# Editing a nanobody against a mycobacterial thioesterase domain protein

The target was a thioesterase domain-containing protein from Mycobacterium, and the binder was a 119-residue nanobody. Every statement about binding here rests on computed structures, and nothing was measured.

Target sequence: MSYEPGPGAYNFAQLSGGSMAEMLDQTATHCGSLATGCPCPTLSMSVTILRAGTAKSYVATGRILKLTKTNAVLGADLDDDSGRRIATITVVSQLITDLGRLG

Starting nanobody: QVQLQESGGGLVQAGGSLRLSCAASGSSSSFNDMGWYRQAPGKLRELVAAINSNGNPYYADSVKGRFTISRDNAKNTVYLQMNSLKAEDTAVYYCNAVDYDGYPYKGYWGQGTQVTVSS

Here is the predicted structure of the unmutated complex.
């Protein structure tokens, strides 16, 4: 997924940690939802910031780490437009399957 | 208790438009996330678009620029405006809503509405 963050995503001319976490979490959970056909709402996440985000654009890439009947363990990496790794995330999510609700 | 009802599906020619709606009943509160999934014959169900309670949308790459998701929190309703429809958009479209109040999270699915795009 490609991102060109707006001015509100920045803190002192660099991408804020909160904005990175939001991009990464959304990328990871949407990757899970694309793969499973189920919403993957986040239960917990761990974000590691490796470099300041000072580029004009970024690419976030999602990964499936593990699927079970009830959960997905997901990851994503954020790279700048020079290909440098800016941040990474691991997410534990709940799989929202059909089992809960058809009348 | 909670029920989701999709509407707005149908037959449309390629290049045309449809607007899907999904209303939730039986709940007094807004849902945290709402979204649209689709399943074509012989394929796995896939995410089309999702929107959180703040109105922040996500789109699958295959629909980005053509589809727009929106929601009305007061009505517990999510919409999908589908423009520039293609044959590959033909599928049953399912509405989903997720409530984060408590663990495990509660998820709800609609019955689905057929969208058929003819060439």
């Amino acid at each position: 997924m490609s991102y060109e963050p707006g001015p509100g995503a920045y803190n002192f001319a660099q991408l804020s940690g909160g904005s990175m976490a939001e991009m990464l979490d959304q990328t990871a959970t949407h990757c899970g939802s694309l793969a499973t056909g189920c919403p993957c709402p986040t239960l917990s996440m761990s974000v590691t910031i490796l470099r300041a985000g000072t580029a004009k654009s970024y690419v976030a890439t999602g990964r499936i780490l593990k699927l079970t009947k009830t959960n997905a363990v997901l990851g994503a990496d954020l790279d700048d437009d020079s290909g440098r790794r800016i941040a990474t995330i691991t997410v534990v999510s709940q799989l929202i399957t059909d089992l809960g609700r058809l009348g | 208790q909670v029920q989701l009802q999709e509407s707005g599906g149908g037959l449309v020619q390629a290049g045309g438009s449809l607007r899907l709606s999904c209303a939730a009943s039986g709940s007094s509160s807004s849902f945290n996330d709402m979204g649209w999934y689709r399943q074509a014959p012989g394929k796995l169900r896939e995410l089309v678009a999702a929107i959180n309670s703040n109105g922040n949308p996500y789109y699958a790459d295959s629909v980005k620029g053509r589809f727009t998701i929106s929601r009305d929190n007061a009505k517990n309703t999510v919409y999908l405006q589908m423009n520039s429809l293609k044959a590959e958009d033909t599928a049953v479209y399912y509405c989903n809503a997720v409530d984060y109040d408590g663990y495990p999270y509660k998820g709800y699915w609609g019955q689905g509405t057929q969208v058929t795009v003819s060439s």

The target's site included a helical face (Glu22, Gln26, His30, Ser33, Leu34), a loop from Gly37 to Thr42, strand residues Met1, Leu43 and Gln94, and a loop containing Ile96 and Asp98. Initially, the nanobody's CDR2 loop and framework Leu47 met the helical face, while CDR3 lay across target Pro39, Pro41 and Leu43.

Each round edited the running best. Numbering runs sequentially along each chain, with no antibody scheme.

## Round 1: Asp33→Glu, Tyr58→Phe

With Asp33→Glu and Tyr58→Phe, the binder was predicted to bind more strongly than the start and became the running best. In CDR2, Phe58 kept tyrosine's packing against target Met1 and His30 and added Leu34, a nonpolar neighbour that plausibly suited a ring without a hydroxyl. In CDR1, the longer Glu33 just reached target His30, whereas aspartate had no steady contact. Either edit could have helped.

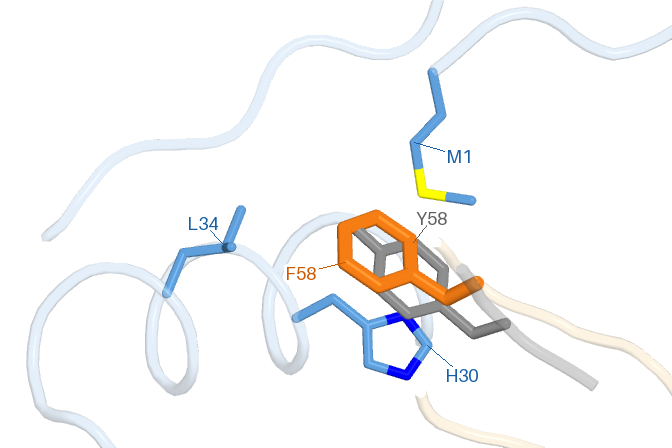
Tyr58→Phe beside target Met1, His30 and Leu34, with the old side chain gray, the new one orange and target residues blue. The close-ups each come from a single predicted structure, whose polar contacts are dashed; the discussion ignores those that don't recur across predictions.

## Round 2: Asn56→Gln, Tyr103→Arg, Pro104→Ala, Tyr105→Ala

The predicted grip of the Asn56→Gln, Tyr103→Arg, Pro104→Ala, Tyr105→Ala variant loosened sharply, and no reliable pose emerged. In CDR3, Tyr105 had covered target Pro41, Thr42, Leu43 and Gln94, and Tyr103 had rested on Leu43. Losing both rings probably cost more than changing Asn56 and Pro104, which only grazed target Glu22 and Gln94, respectively.

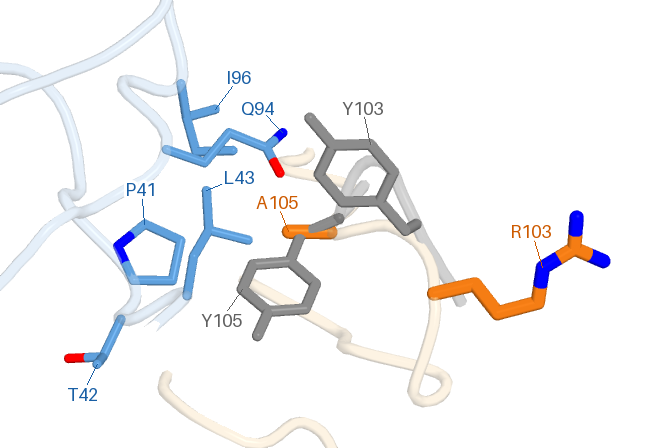
Tyr105→Ala and Tyr103→Arg, overlaid on the earlier pose near target Pro41, Leu43 and Gln94.

## Round 3: Pro104→Val, Tyr105→Phe

Carrying Pro104→Val and Tyr105→Phe, the binder was expected to underperform the running best badly, and its placement was uncertain. Phenylalanine kept the ring but lacked the hydroxyl with which Tyr105 had hydrogen-bonded to the backbone of target Thr42. Replacing the rigid proline may also have unsettled CDR3.

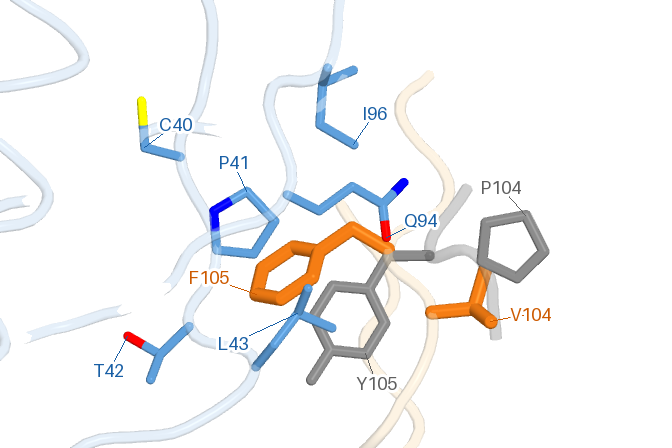
Pro104→Val and Tyr105→Phe, overlaid on the earlier pose near target Pro41, Thr42 and Gln94.

## Round 4: Tyr100→Arg, Tyr103→Lys

The Tyr100→Arg, Tyr103→Lys binder was predicted to bind far more weakly than the running best, with no dependable pose. The two CDR3 rings had lain against target Pro41 and Leu43, respectively. Two flexible, charged side chains may have covered that nonpolar surface poorly, though the round could not apportion blame.

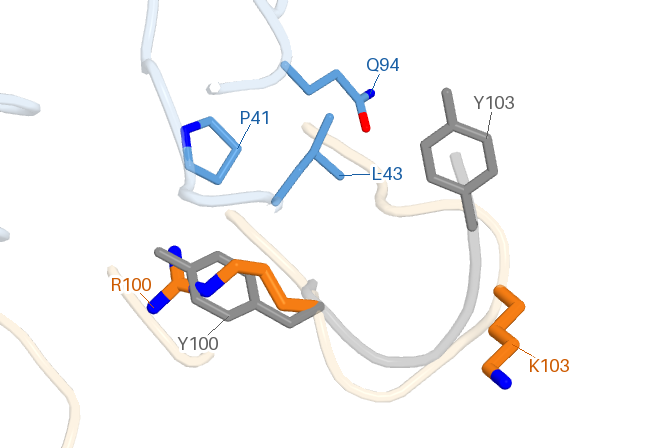
Tyr100→Arg and Tyr103→Lys, overlaid on the earlier pose near target Pro41 and Leu43.

## Round 5: Phe31→Leu, Asn96→Met, Val98→Trp, Tyr100→Arg

The modelled grip tightened with Phe31→Leu, Asn96→Met, Val98→Trp and Tyr100→Arg, and all four were carried forward. Met96 put a nonpolar chain where asparagine had met target Pro39. The larger Trp98 kept valine's contacts with target Pro39 and Pro41 and reached Ile96. Arg100 traded packing on target Pro41 for a hydrogen bond to the Thr42 backbone, so arginine was tolerable here, at least in this company. CDR1 position 31 made no steady contact before or after.

Elsewhere, binder Asn56 gained a hydrogen bond to target Glu22, while Tyr105 lost its bond to target Thr42 and framework Tyr37 left target Pro39.

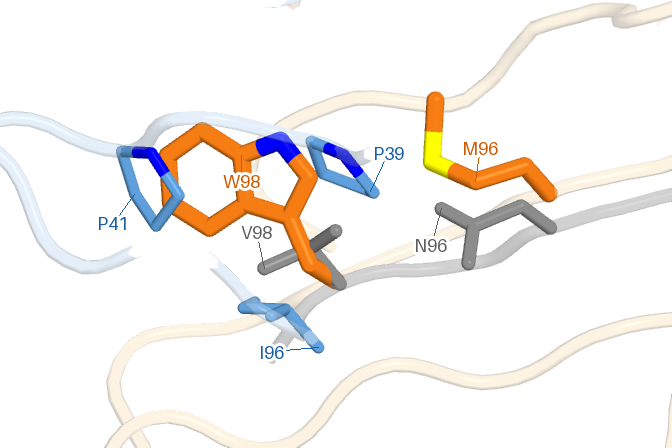
Val98→Trp and Asn96→Met beside target Pro39, Pro41 and Ile96.

## Round 6: Glu33→Leu, Asn56→Tyr

With Glu33→Leu and Asn56→Tyr, the binder fell far short of the running best in prediction and could not be placed reliably. By now Glu33 hydrogen-bonded to target His30, as Asn56 did to Glu22. Leucine cannot make such a side-chain bond, and tyrosine was probably too bulky to reproduce asparagine's.

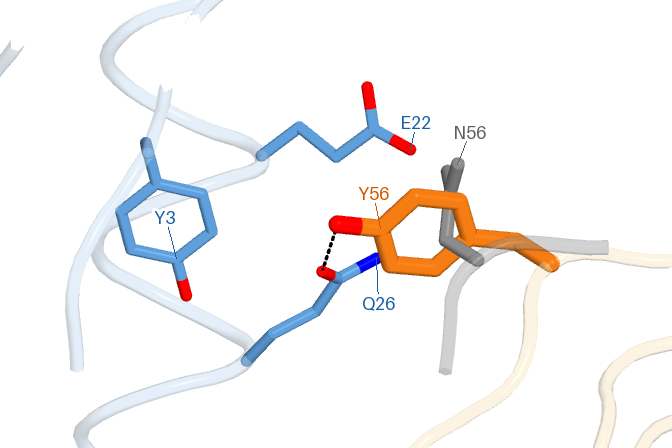
Asn56→Tyr beside target Tyr3, Glu22 and Gln26.

## Round 7: Pro57→Thr, Phe58→Tyr, Trp98→Val, Arg100→Tyr

Combining Pro57→Thr, Phe58→Tyr, Trp98→Val and Arg100→Tyr gave much weaker predicted binding and an uncertain pose. Three edits restored starting residues, giving up Trp98's bulk and Arg100's bond to target Thr42. Since those older residues had once supported an interface, the combination or the loss of Pro57, which skimmed target Met1, may have mattered.

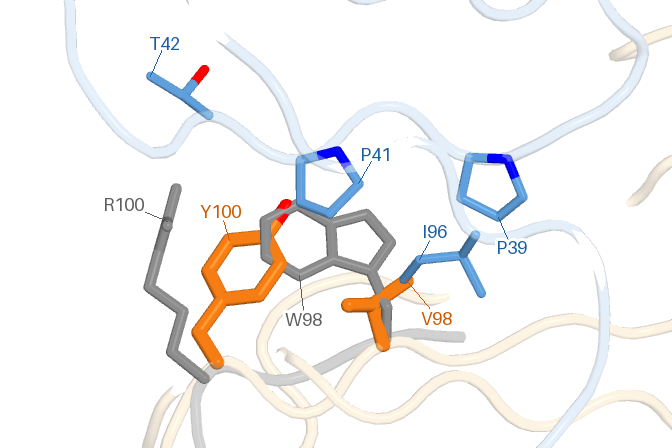
Trp98→Val and Arg100→Tyr beside target Pro39, Pro41, Thr42 and Ile96.

## Round 8: Phe58→Met, Pro104→His

The computed grip of the Phe58→Met, Pro104→His variant loosened greatly, leaving no trustworthy pose. Methionine stayed nonpolar but lacked the flat ring that had met target Met1, His30 and Leu34. Pro104 hardly touched the target, so any cost there more likely came through loop shape.

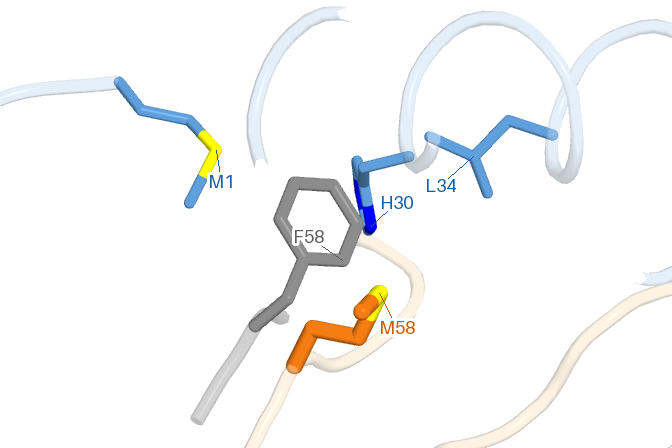
Phe58→Met beside target Met1, His30 and Leu34.

## Round 9: Tyr103→Ser, Tyr108→Pro

The Tyr103→Ser, Tyr108→Pro binder was predicted to underperform the running best severely, without a settled pose. Serine was probably too small to replace Tyr103 against target Leu43. Tyr108 had no steady target contact, but proline could have distorted the end of CDR3.

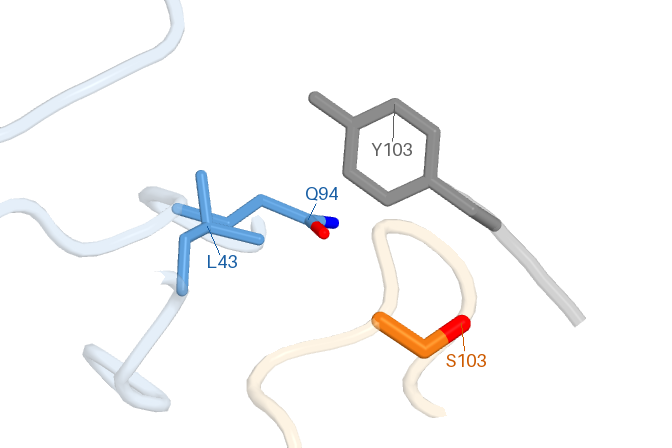
Tyr103→Ser, overlaid on the earlier pose near target Leu43 and Gln94.

## Round 10: Asn52→Tyr, Phe58→Trp, Tyr105→Asp, Tyr108→Gln

With Asn52→Tyr, Phe58→Trp, Tyr105→Asp and Tyr108→Gln, the binder was expected to bind far more weakly, and its position was unresolved. Aspartate put a charge where Tyr105 had covered target Pro41 and Leu43. The larger CDR2 rings may also have crowded the helical face, where Asn52 had only brushed target Glu22 and Gln26.

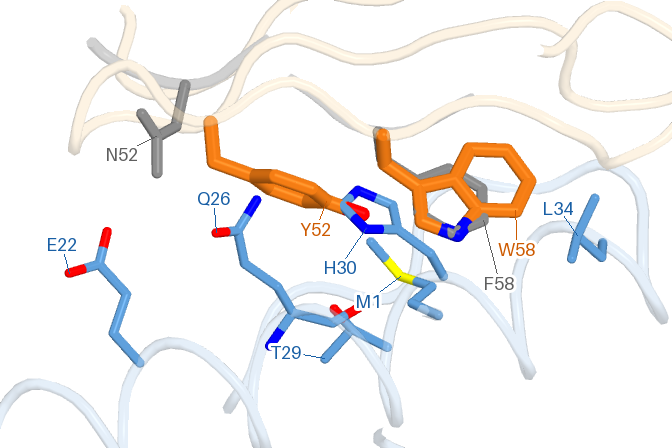
Asn52→Tyr and Phe58→Trp, overlaid on the earlier pose near target Glu22, Gln26 and His30.

## Round 11: Phe58→Tyr, Arg100→Tyr, Pro104→Leu, Tyr108→Trp

The predicted grip slackened drastically with Phe58→Tyr, Arg100→Tyr, Pro104→Leu and Tyr108→Trp, and no clear pose remained. Arginine's bond to target Thr42 was given up, and Pro104 was again replaced. Either might have disturbed CDR3, but neither was isolated.

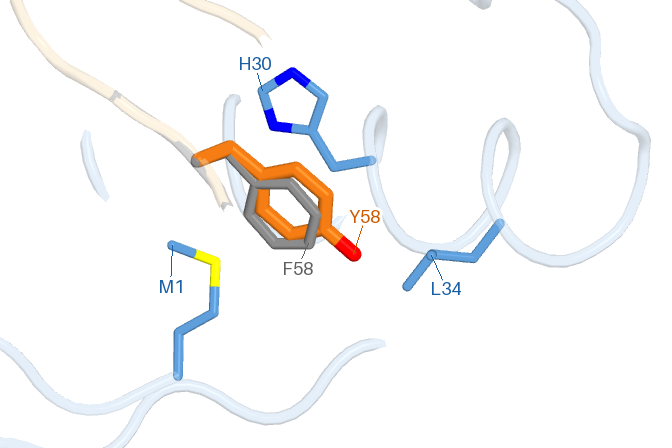
Phe58→Tyr, overlaid on the earlier pose near target Met1, His30 and Leu34.

## Round 12: Phe58→Tyr, Gly107→Ser

The Phe58→Tyr, Gly107→Ser binder was predicted to perform about like the running best, which stayed in place. Tyr58 lost contact with target Leu34. In CDR3, Ser107 packed against target Ile96, which glycine had only grazed, and hydrogen-bonded to the target's Asp98 backbone, while binder Trp98 left Ile96. Gains and losses may have cancelled.

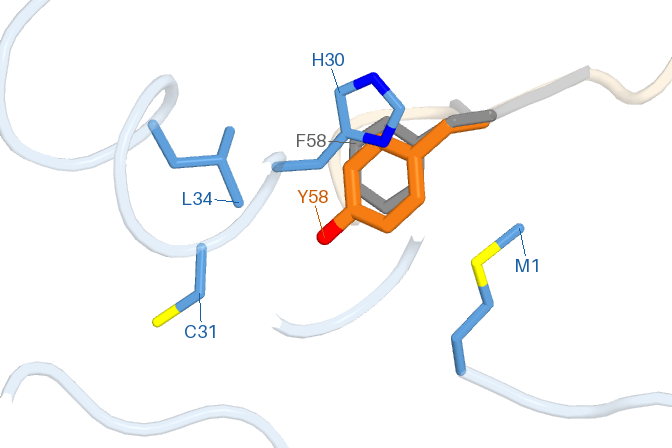
Phe58→Tyr beside target Met1, His30, Cys31 and Leu34.

## Round 13: Asn52→Thr, Phe58→Tyr, Met96→Tyr, Tyr108→Leu

With Asn52→Thr, Phe58→Tyr, Met96→Tyr and Tyr108→Leu, the binder was predicted to bind much more weakly than the running best. Thr52 made no steady contact, Tyr58 again missed target Leu34, and binder Glu33 lost its bond to target His30. Tyr96 still met target Pro39, and Leu108 brushed target Gly100. The losses clustered on the helical face but did not clearly explain so large a drop.

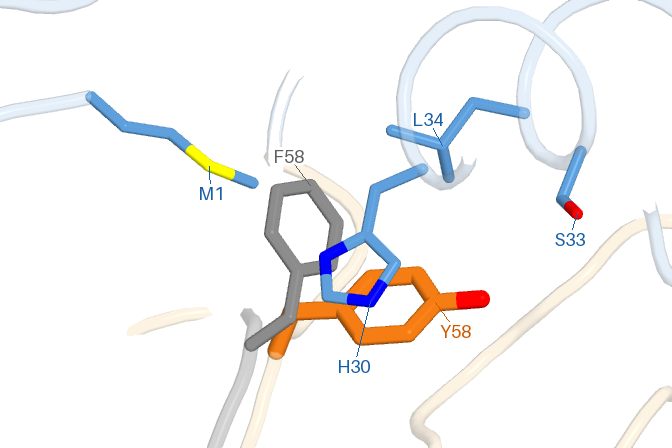
Phe58→Tyr beside target Met1, His30, Ser33 and Leu34.

## Round 14: Phe58→Tyr, Trp98→Ser, Tyr105→Met, Gly107→Arg

The modelled grip of the Phe58→Tyr, Trp98→Ser, Tyr105→Met, Gly107→Arg variant loosened steeply, with no credible pose. Both rings that had covered target Pro41, Trp98 and Tyr105, were gone. Arginine may also have been too large for glycine's place beside target Ile96.

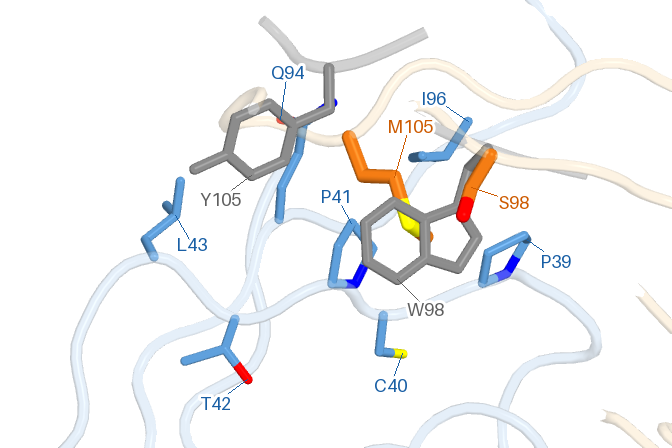
Tyr105→Met and Trp98→Ser, overlaid on the earlier pose near target Pro39, Pro41 and Leu43.

## Round 15: Lys106→Asn, Gly107→Ala

With Lys106→Asn and Gly107→Ala, the binder was predicted to outperform the running best and replaced it. Alanine's methyl group packed against target Ile96, a plausible nonpolar match, although binder Trp98 lost target Pro39 and Ile96. Asn106, like lysine, only skimmed that isoleucine. Because Ser107 had also reached it without a net gain, removing lysine's charge may have contributed too.

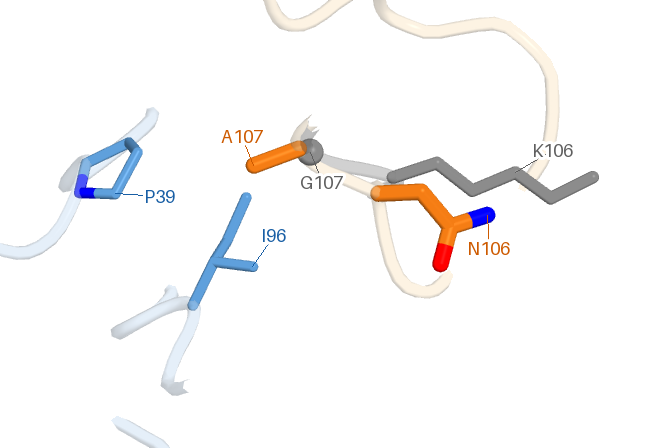
Gly107→Ala and Lys106→Asn beside target Pro39 and Ile96.

## Round 16: Arg100→Tyr, Tyr103→Val

The Arg100→Tyr, Tyr103→Val binder was predicted to bind more weakly than the running best. Tyr100 merely brushed target Thr42, where arginine had hydrogen-bonded, and the short Val103 no longer reached target Leu43. New contacts from binder Ala50 to target His30 and from the Asn56 backbone to target Gln26 apparently did not compensate.

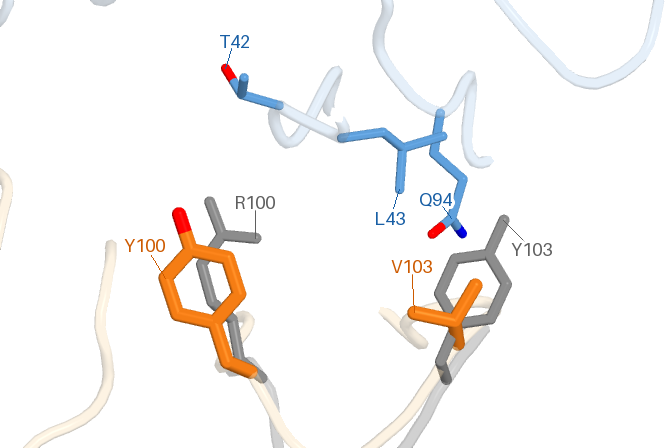
Arg100→Tyr and Tyr103→Val beside target Thr42, Leu43 and Gln94.

## The resulting design

The overall best came from round 15 and carried the edits of rounds 1, 5 and 15. It was predicted to bind far better than the start, with a confidently modelled interface.

Final sequence: QVQLQESGGGLVQAGGSLRLSCAASGSSSSLNEMGWYRQAPGKLRELVAAINSNGNPFYADSVKGRFTISRDNAKNTVYLQMNSLKAEDTAVYYCMAWDRDGYPYNAYWGQGTQVTVSS

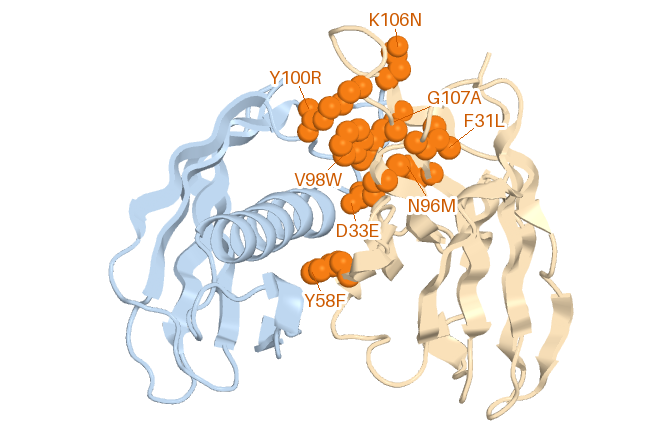
The whole final complex, with the target pale blue, the binder pale orange and side chains that differ from the start as orange spheres.

## What this target wants from a binder

No edit was tested alone, so these preferences are inferences. On the helical face, the predictions favored an aromatic ring at binder position 58, preferably phenylalanine, against target Met1, His30 and Leu34. Beside it, polar Glu33 and Asn56 hydrogen-bonded to target His30 and Glu22.

In CDR3, they favored broad nonpolar cover: Met96 on target Pro39, Trp98 and Tyr105 on Pro41, and Tyr103 and Tyr105 on Leu43. The backbone of Tyr105 bonded to target Gln94, Arg100 bonded to the target's Thr42 backbone, and a small Ala107 fitted against target Ile96. The unedited framework also contributed, with Leu47 on the helical face, Tyr37 and Trp109 on the target's Gly37–Pro39 stretch, and Arg45 in a salt bridge with target Asp98.

The predictions argued against small or charged replacements for the binder's contacting rings. Every variant that replaced Tyr103, Pro104, Tyr105 or Tyr108 fared worse, so they favored keeping all four, even though Pro104 and Tyr108 made little or no contact with the target.